Engineer: What are we starting from, and how does it sit?

Analyst: The target is the purine-binding chemotaxis protein CheW from an unclassified Synechococcus, and the binder is an 81-residue minibinder. All structures and binding effects here are computed, not measured.

Engineer: Here are the sequences.

Target: MAIDDIAVYNDLPEAGKFLNFQLGQERYSLAVAEVREIIRLCPITPVPRMPEHFLGVINLRGKIVPVIDLRQRLHLPGSEAKERACIIVVHHHTAASPDQLVGLQVDLVDEVVFIEQSAIEPVPDFCDTVDSKFIQAMAKYKDSVLAILSVAELLKDAGNLQATPALAPEQDQ

Starting binder: SRYYRAVDELLEDIEDEDIRNNLKLVARLAGPGPSDAEIDSFANAIVGGDSDDPEDIARADRVRALLREIFDAALALERAQ

Co-folded model of the target and the binder:
């Protein structure tokens, strides 16, 4: 019996607890299993020569944690920080940095909800608000539909965490 | 690149895992040849605390000196090929 063939072909997230949050007027979600903790927005130390969605770093109880702006990562309009803004701290696993932490700045954290497997569906024709590569699945919750974000895709470029060289090094050496 | 490997090797002997990981991350974010202003910002972030507290200022000064030493040594290693 090939038990592993189901897991290999399943690109939907597992049922479980999901953290709902907002970016601008849009609502999103991500699996609680990805979340280390949620903190209120605090001062962020900027890092020069990084992409615009990279806000900088914070000191989280003695650990330096990079923070990205999820609104800018998803190319959503507007960039005003609200009084209720939060940083969702997630685990980022790479071969080079297996237990790195990354902060995701969001406009508002709503609630944690349980979503059953039957309520989780693939992304059939998601079009204009967010690049579908960042959406892992859609979920029905009450009278709403939530986009579940792929933490792996969100952090793909942030996982390399290196300064953008001034004027590209291959041009100036 | 060789620079990033050199940074990792120089930091390998630091016993405190949190200090090592903070310096490693900052060195990767800053890249080769950071400016004095960039080093100041990173030292203050690593130290945290009250910017007017003399002890925090002294700690930031020591962290700044360490960061400069690490960057200079890593650049020297990269140039030696």
């Amino acid at each position: 019996m090939a038990i592993d063939d189901i897991a290999v072909y399943n690109d939907l997230p597992e049922a479980g607890k999901f953290l709902n949050f907002q970016l601008g007027q849009e609502r999103y979600s991500l699996a609680v299993a990805e979340v280390r903790e949620i903190i209120r927005l605090c001062p962020i130390t900027p890092v020069p020569r990084m992409p615009e969605h990279f806000l900088g770093v914070i000191n989280l109880r003695g650990k330096i944690v990079p923070v990205i702006d999820l609104r800018q990562r998803l190319h959503l309009p507007g960039s005003e920080a609200k009084e209720r803004a939060c940083i969702i701290v997630v685990h980022h696993h790479t071969a080079a940095s297996p237990d790195q932490l990354v902060g995701l700045q969001v406009d508002l954290v709503d609630e944690v909800v349980f979503i059953e497997q039957s309520a989780i569906e693939p992304v059939p024709d998601f079009c204009d608000t967010v690049d579908s590569k960042f959406i892992q699945a859609m979920a029905k919750y009450k009278d709403s539909v939530l986009a579940i974000l792929s933490v792996a895709e969100l952090l793909k470029d942030a996982g390399n965490l290196q300064a953008t060289p001034a004027l590209a090094p291959e041009q100036d050496q | 690149s060789r620079y990033y490997r050199a940074v990792d090797e120089l930091l390998e002997d630091i016993e405190d895992e949190d200090i090592r990981n903070n310096l490693k991350l900052v060195a990767r974010l800053a890249g080769p040849g950071p400016s004095d202003a960039e080093i100041d910002s990173f030292a203050n972030a690593i130290v945290g605390g009250d910017s007017d507290d003399p002890e925090d200022i002294a700690r930031a000064d020591r962290v700044r000196a360490l960061l400069r030493e690490i960057f200079d040594a890593a650049l020297a290693l990269e140039r030696a090929q």

Analyst: On binder helix 2, Asn22 hydrogen-bonds to the backbone of target Gly62 and Ile64. Leu25 rests on target Ile64 and Pro66, Leu29 meets target Val47, and Ala30's backbone bonds to target Arg49. On helix 3, Glu38 lies against target Pro48, while Ala45 and Ile46 make backbone hydrogen bonds to target Asn59. Residues belong to the binder unless I mark them as the target's.

Engineer: What does Gly33Asp + Gly48Ala do?

Analyst: It is predicted to bind more tightly and becomes the current lead. Both swaps are in loops. Asp33 finds no lasting contact, but Ala48 settles against target Asn59, which glycine only grazed, and Arg28 gains target Gln162. Replacing glycines may also stiffen the loops, so either swap could contribute.

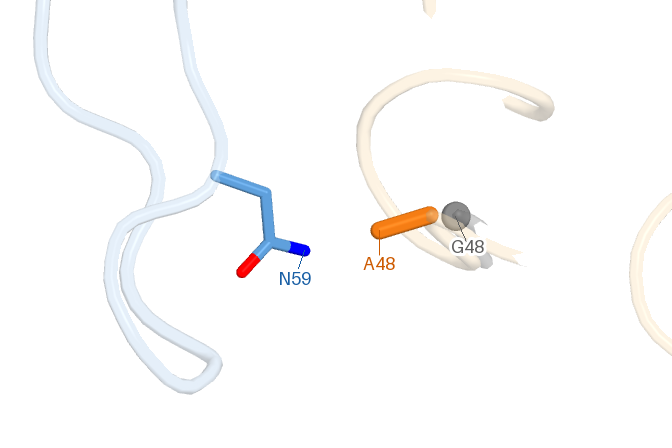
Gly48Ala beside target Asn59, with the old side chain gray, the new one orange and target residues blue. Throughout, dashed lines are the polar contacts of just the one model drawn; a bond that most other predictions lack is treated as absent in the text.

Engineer: And Asn22Trp + Phe42Met on that lead?

Analyst: Predicted affinity decreases sharply, and no reliable pose emerges. Tryptophan probably cannot reproduce asparagine's bonds to the target backbone, but Phe42 on helix 3 also gives up the ring that covered target Val47.

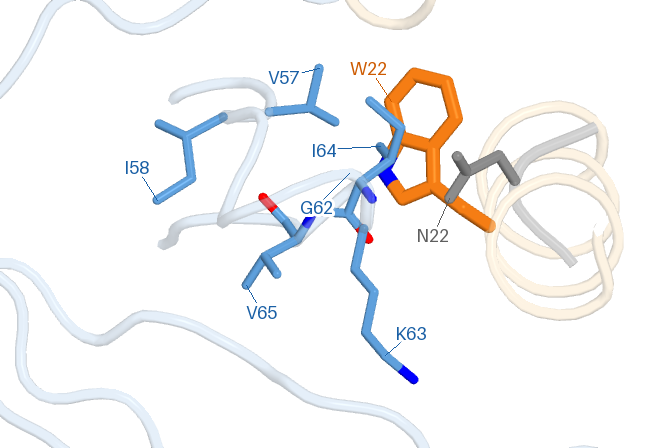
Asn22Trp overlaid on the earlier pose, near target Gly62, Lys63 and Ile64.

Engineer: How about Ala45Val + Val47Asp?

Analyst: This mutant is a poorer predicted binder. Val45 adds target Val57, Ile58 and Ile64 to alanine's contacts. However, Asp47 loses valine's faint touch on target Asn59, and the new Arg28 and Ala48 contacts disappear. The aspartate may outweigh the extra packing, though the swaps aren't separated.

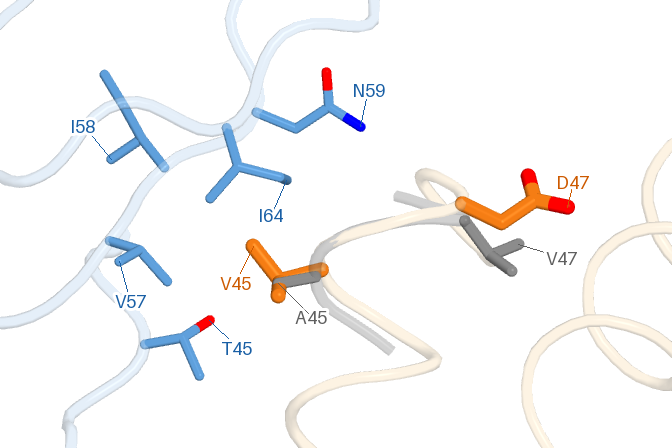
Ala45Val + Val47Asp with target Thr45, Val57, Ile58, Asn59 and Ile64.

Engineer: Lys24Phe alone?

Analyst: It is predicted to bind more weakly. Lys24, on helix 2, had no stable partner. The ring reaches target Thr164, but the pose shifts, perhaps costing more than that contact returns.

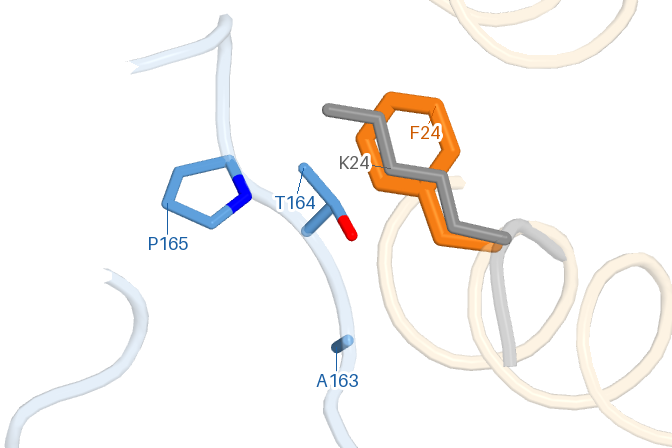
Lys24Phe near target Ala163, Thr164 and Pro165, with the old binder overlaid on the new pose.

Engineer: What about Arg28Gln + Leu29His + Val47Pro?

Analyst: Predicted affinity falls steeply, leaving the placement uncertain. Arg28 lay against target Gln162, and Leu29 against target Val47 and Leu161. Histidine is polar for that greasy patch, and proline could distort helix 3.

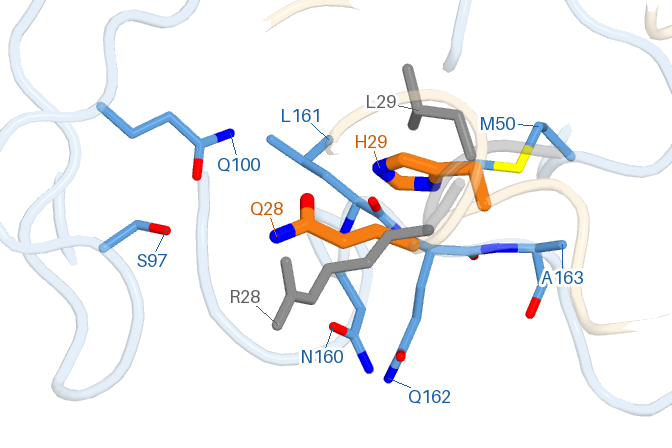
Leu29His + Arg28Gln overlaid on the earlier pose, near target Met50, Leu161 and Gln162.

Engineer: Then Leu25Tyr + Pro34Gln + Ala45Val?

Analyst: This is a better predicted binder and takes over as the current lead. In a shifted pose, Tyr25 keeps target Ile64 and trades target Pro66 for Gln162. Gln34 gives the loop a contact with target Pro48, Val45 spreads onto target Ile58 and Ile64, and Asp33 replaces Ala30 in bonding to target Arg49. The credit can't be divided, but valine at 45 can evidently be accommodated.

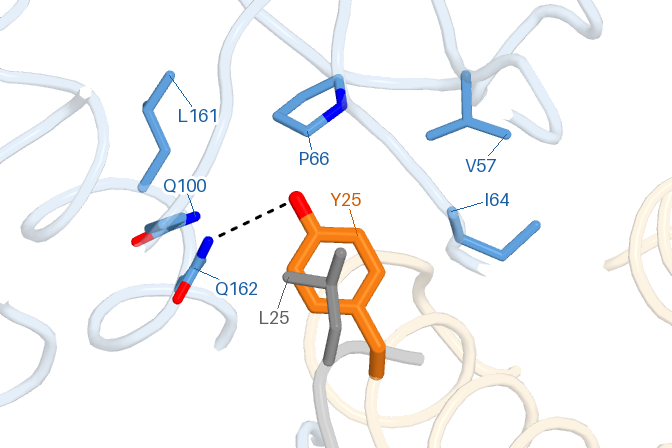
Leu25Tyr among target Ile64, Pro66 and Gln162.

Engineer: How does Arg28Leu + Ile46Phe compare?

Analyst: It is predicted to bind far more weakly, without a dependable pose. Arg28 only brushed the target's tail, and Ile46 bonded to target Asn59 through its backbone. A bulky ring might disturb that geometry, but the contacts don't settle it.

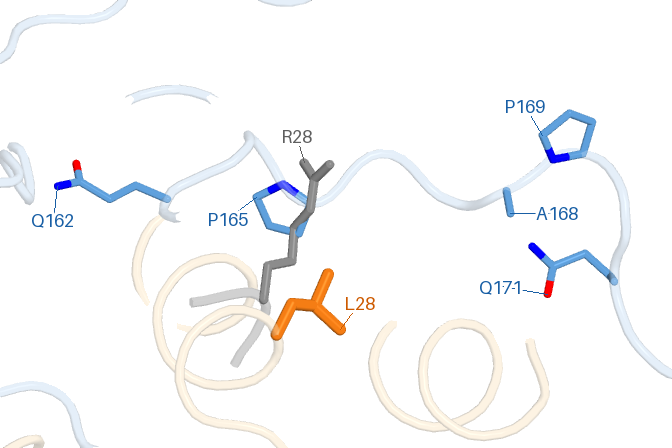
Arg28Leu near target Gln162, Pro165, Ala168 and Pro169.

Engineer: Tyr4His + Asn22Tyr + Leu29Phe?

Analyst: A much poorer predicted binder, with no trustworthy placement. Tyr4, on helix 1, touched target Pro169 and Gln171. The other swaps put rings where Asn22 bonded to the target backbone and Leu29 fitted against target Val47 and Met50, so crowding is plausible.

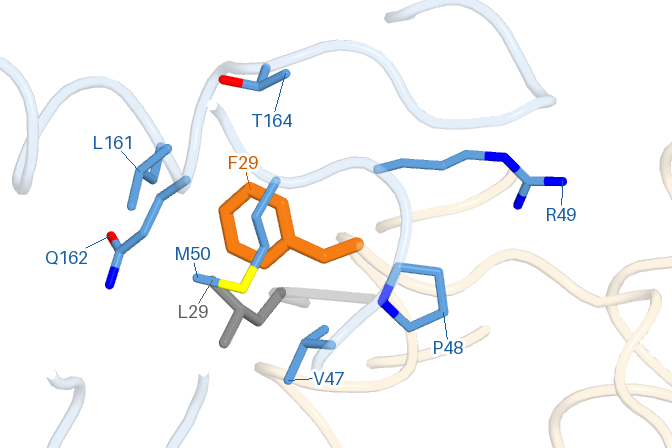
Leu29Phe near target Val47, Met50 and Leu161.

Engineer: What happens with Gly31Asp + Ile46Leu?

Analyst: Predicted affinity decreases greatly, and the pose is unresolved. Gly31 had no persistent contact, and leucine could in principle keep the backbone bond to target Asn59, so contacts explain little. The loop may need glycine's flexibility, or position 46 may need isoleucine's shape.

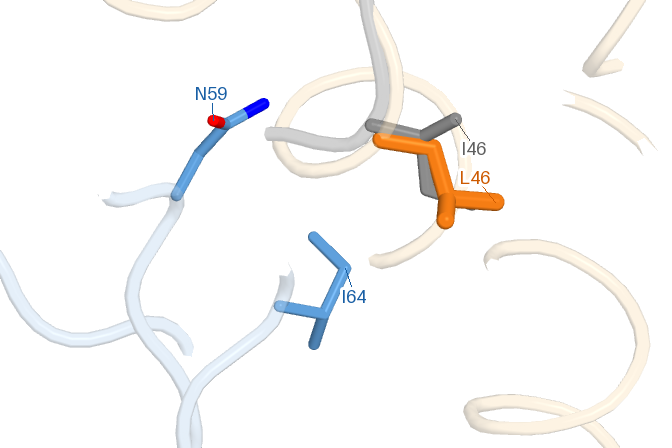
Ile46Leu beside target Asn59 and Ile64.

Engineer: And Ala65Pro?

Analyst: Predicted affinity increases, making this the current lead. Neither residue at this helix 4 position engages the target. Elsewhere, Asp18 gains a salt bridge to target Lys63, Val45 reaches target Val57, and Tyr4 meets target Leu167. The effect appears indirect, and its mechanism is unclear.

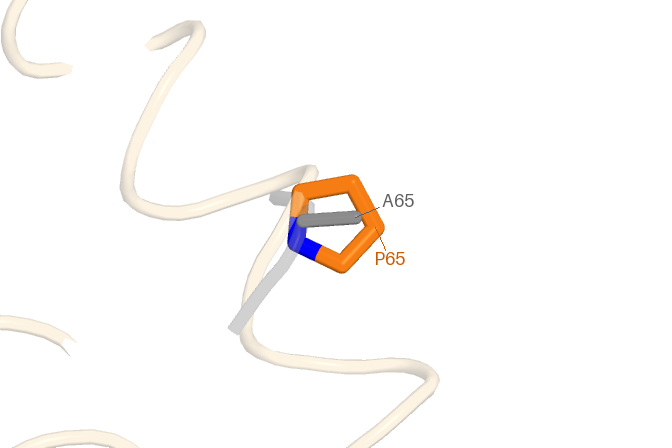
Ala65Pro, with no target residue close enough to draw.

Engineer: What of Tyr25Val + Leu29Phe + Asp50Met?

Analyst: The mutant is predicted to bind much more weakly and has no convincing pose. Valine cannot supply Tyr25's hydrogen bond to target Gln100, and phenylalanine may fit badly where Leu29 met target Met50 and Leu161. Asp50, in a loop, had no regular partner.

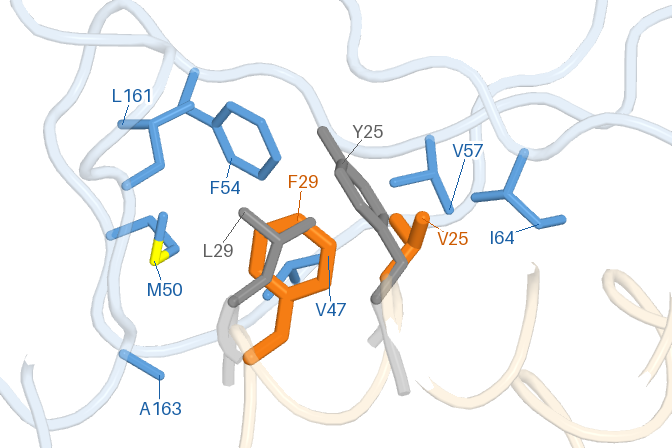
Leu29Phe + Tyr25Val near target Met50, Ile64 and Leu161.

Engineer: Ala27Arg + Arg28Ala + Leu29Ser?

Analyst: Again predicted affinity drops heavily, with no clear docking position. Ala27 and Arg28 made little or no contact, so I suspect small, polar serine leaves target Met50 and Leu161 uncovered. Leu29 hasn't been changed alone, though.

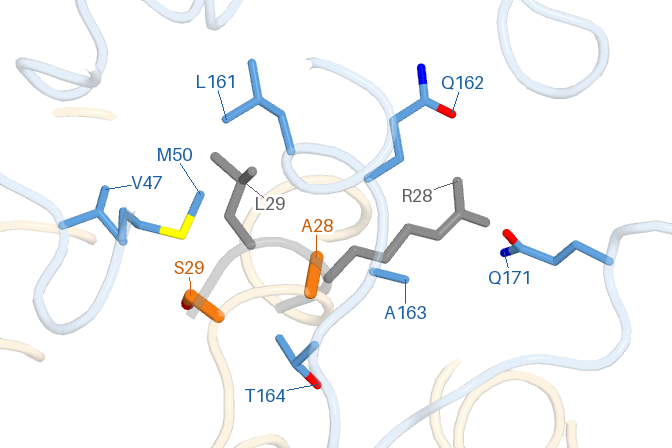
Leu29Ser + Arg28Ala overlaid on the earlier pose, near target Val47, Met50 and Leu161.

Engineer: How does Ala27Tyr + Glu38Tyr + Ala48Gln fare?

Analyst: It is a poorer predicted binder. Tyr27 newly reaches target Ala166 and Leu167, Tyr38 keeps target Pro48, and Gln48 makes a backbone bond to target Asn59. Asp18 loses target Gly62, which hardly explains the decline by itself.

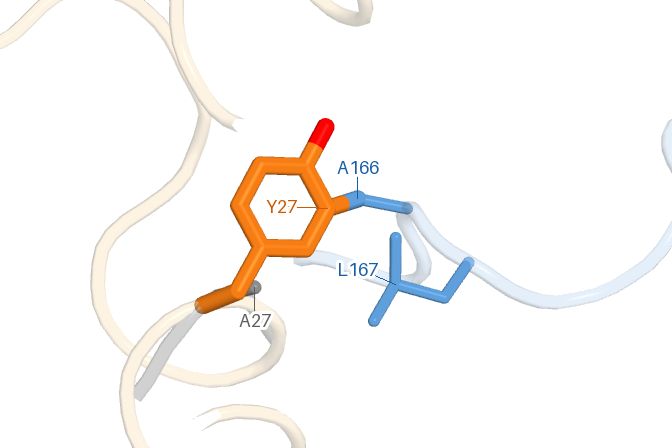
Ala27Tyr beside target Ala166 and Leu167.

Engineer: What about Asn22Leu by itself?

Analyst: Predicted affinity decreases drastically, and no reliable pose remains. Leucine is close to asparagine in size but lacks the amide that bonded to the backbone of target Gly62 and Ile64. This single swap suggests those bonds anchor the binder, consistent with the tryptophan and tyrosine mutants.

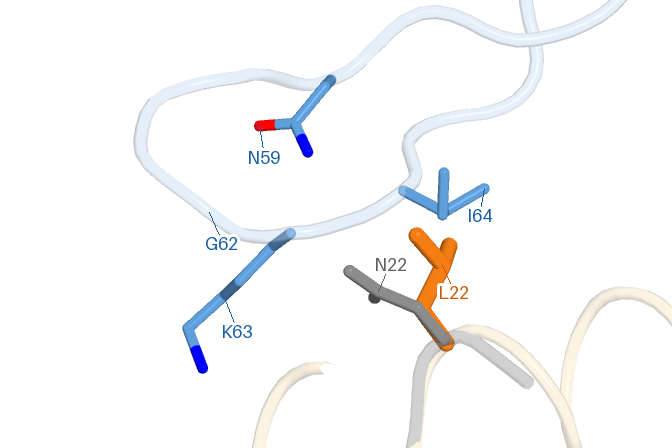
Asn22Leu overlaid on the earlier pose, near target Gly62, Lys63 and Ile64.

Engineer: And Tyr4Val + Tyr25Ile?

Analyst: That pair is predicted to bind more weakly. Val4 loses target Leu167, and Ile25 keeps target Ile64 but cannot bond to target Gln100. The pose moves and Asp18's salt bridge breaks, so either tyrosine may have helped position the binder.

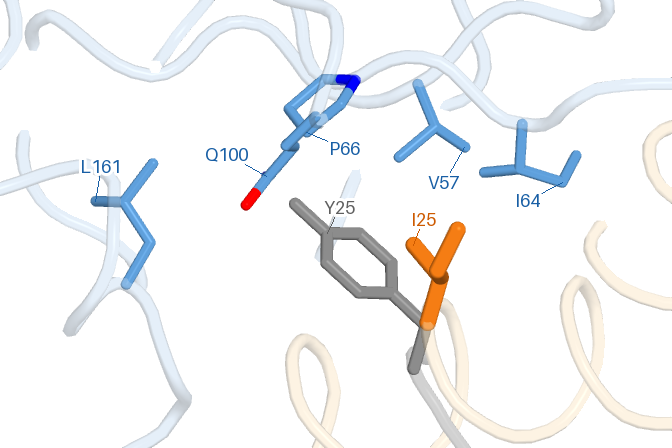
Tyr25Ile among target Ile64, Pro66 and Gln100.

Engineer: Tyr3Glu + Val45Met?

Analyst: This makes a far poorer predicted binder. Position 3 has no lasting contact either way. Met45 keeps most of valine's partners but loses target Ile58, while Asn22 loses its bond to target Ile64, and Tyr4 and Asp18 also shed contacts. The longer side chain may nudge the neighboring anchor, although Glu3 could act indirectly.

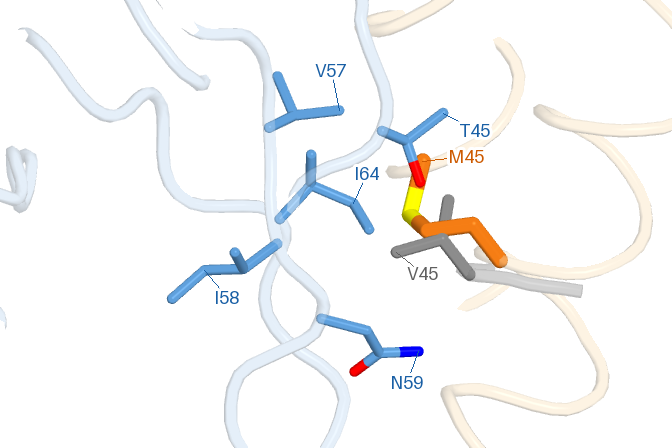
Val45Met with target Thr45, Val57, Ile58, Asn59 and Ile64.

Engineer: What does Val26Ile + Glu38Asp + Ala74Gly give?

Analyst: Predicted affinity increases, and it becomes the current lead. Ile26, on helix 2, just reaches target Val57 and Ile64, the shorter Asp38 retains target Pro48, and Gly74 on helix 4 stays out of contact. Val47 gains a backbone bond to target Asn59, though Tyr4 loses target Leu167 and Leu29 loses target Leu161. The new bond may help, but no swap can be singled out.

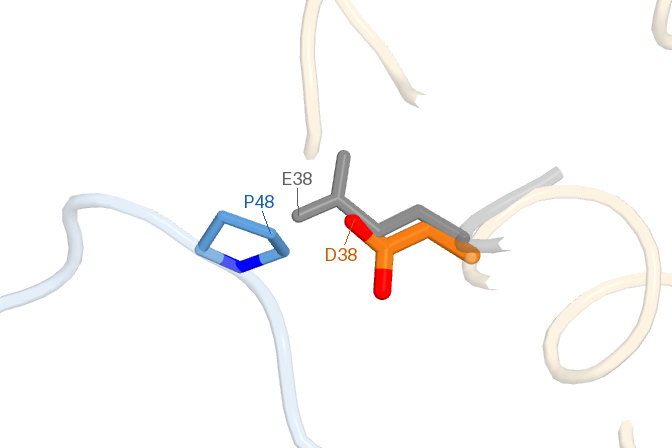
Glu38Asp beside target Pro48.

Engineer: And Ala30Ile?

Analyst: It is predicted to bind more weakly. Like alanine, isoleucine only skims target Val47 and Arg49 from helix 2. Asp33 gains packing against target Arg49, but Asp38 loses target Pro48, so the bulk may displace neighbors without adding much itself.

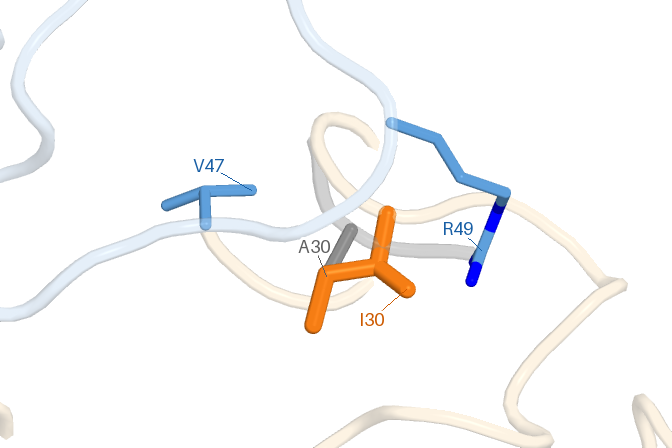
Ala30Ile near target Val47 and Arg49.

Engineer: Which design comes out best?

Analyst: The one carrying Leu25Tyr + Val26Ile + Gly33Asp + Pro34Gln + Glu38Asp + Ala45Val + Gly48Ala + Ala65Pro + Ala74Gly. It is predicted to bind far more tightly than the start, with a confidently modelled interface.

Final binder: SRYYRAVDELLEDIEDEDIRNNLKYIARLAGPDQSDADIDSFANVIVAGDSDDPEDIARADRVRPLLREIFDAGLALERAQ

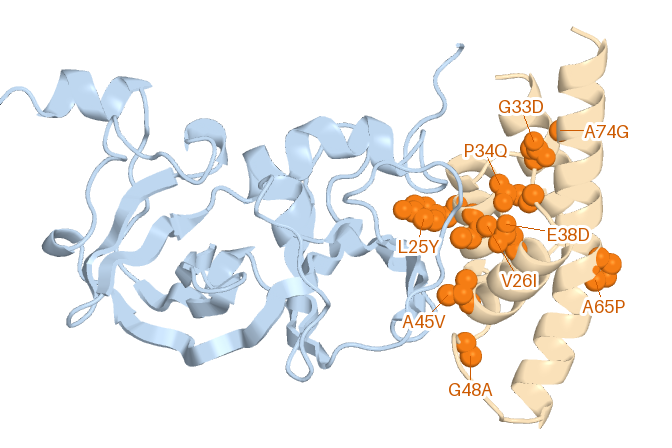
The final complex, with the target pale blue, the binder pale orange and the changed side chains as orange spheres.

Engineer: So what does this target want?

Analyst: The predictions favor hydrogen-bond anchors surrounded by well-fitted hydrophobic packing. Asn22 offers a small amide to the backbone of target Gly62 and Ile64, and the backbones of Val45, Ile46 and Val47 bond to target Asn59. Compact, branched Val45 sits against target Thr45, Val57, Ile58 and Ile64. Tyr25's ring covers target Ile64 and Pro66, Leu29 meets target Val47 and Met50, and Phe42 covers target Thr45 and Val47. At the edges, acidic Asp18 pairs with target Lys63, Asp33's backbone bonds to target Arg49, and Asp38 rests on target Pro48.

The clearest predicted penalties come from replacing Asn22, or putting bulky hydrophobic residues at 24 or 30. Changing Leu29 or Ile46, shrinking Tyr25 and lengthening Val45 also look unfavorable, though those swaps always came with others. Extra contacts with the target's tail do not reliably improve predicted affinity.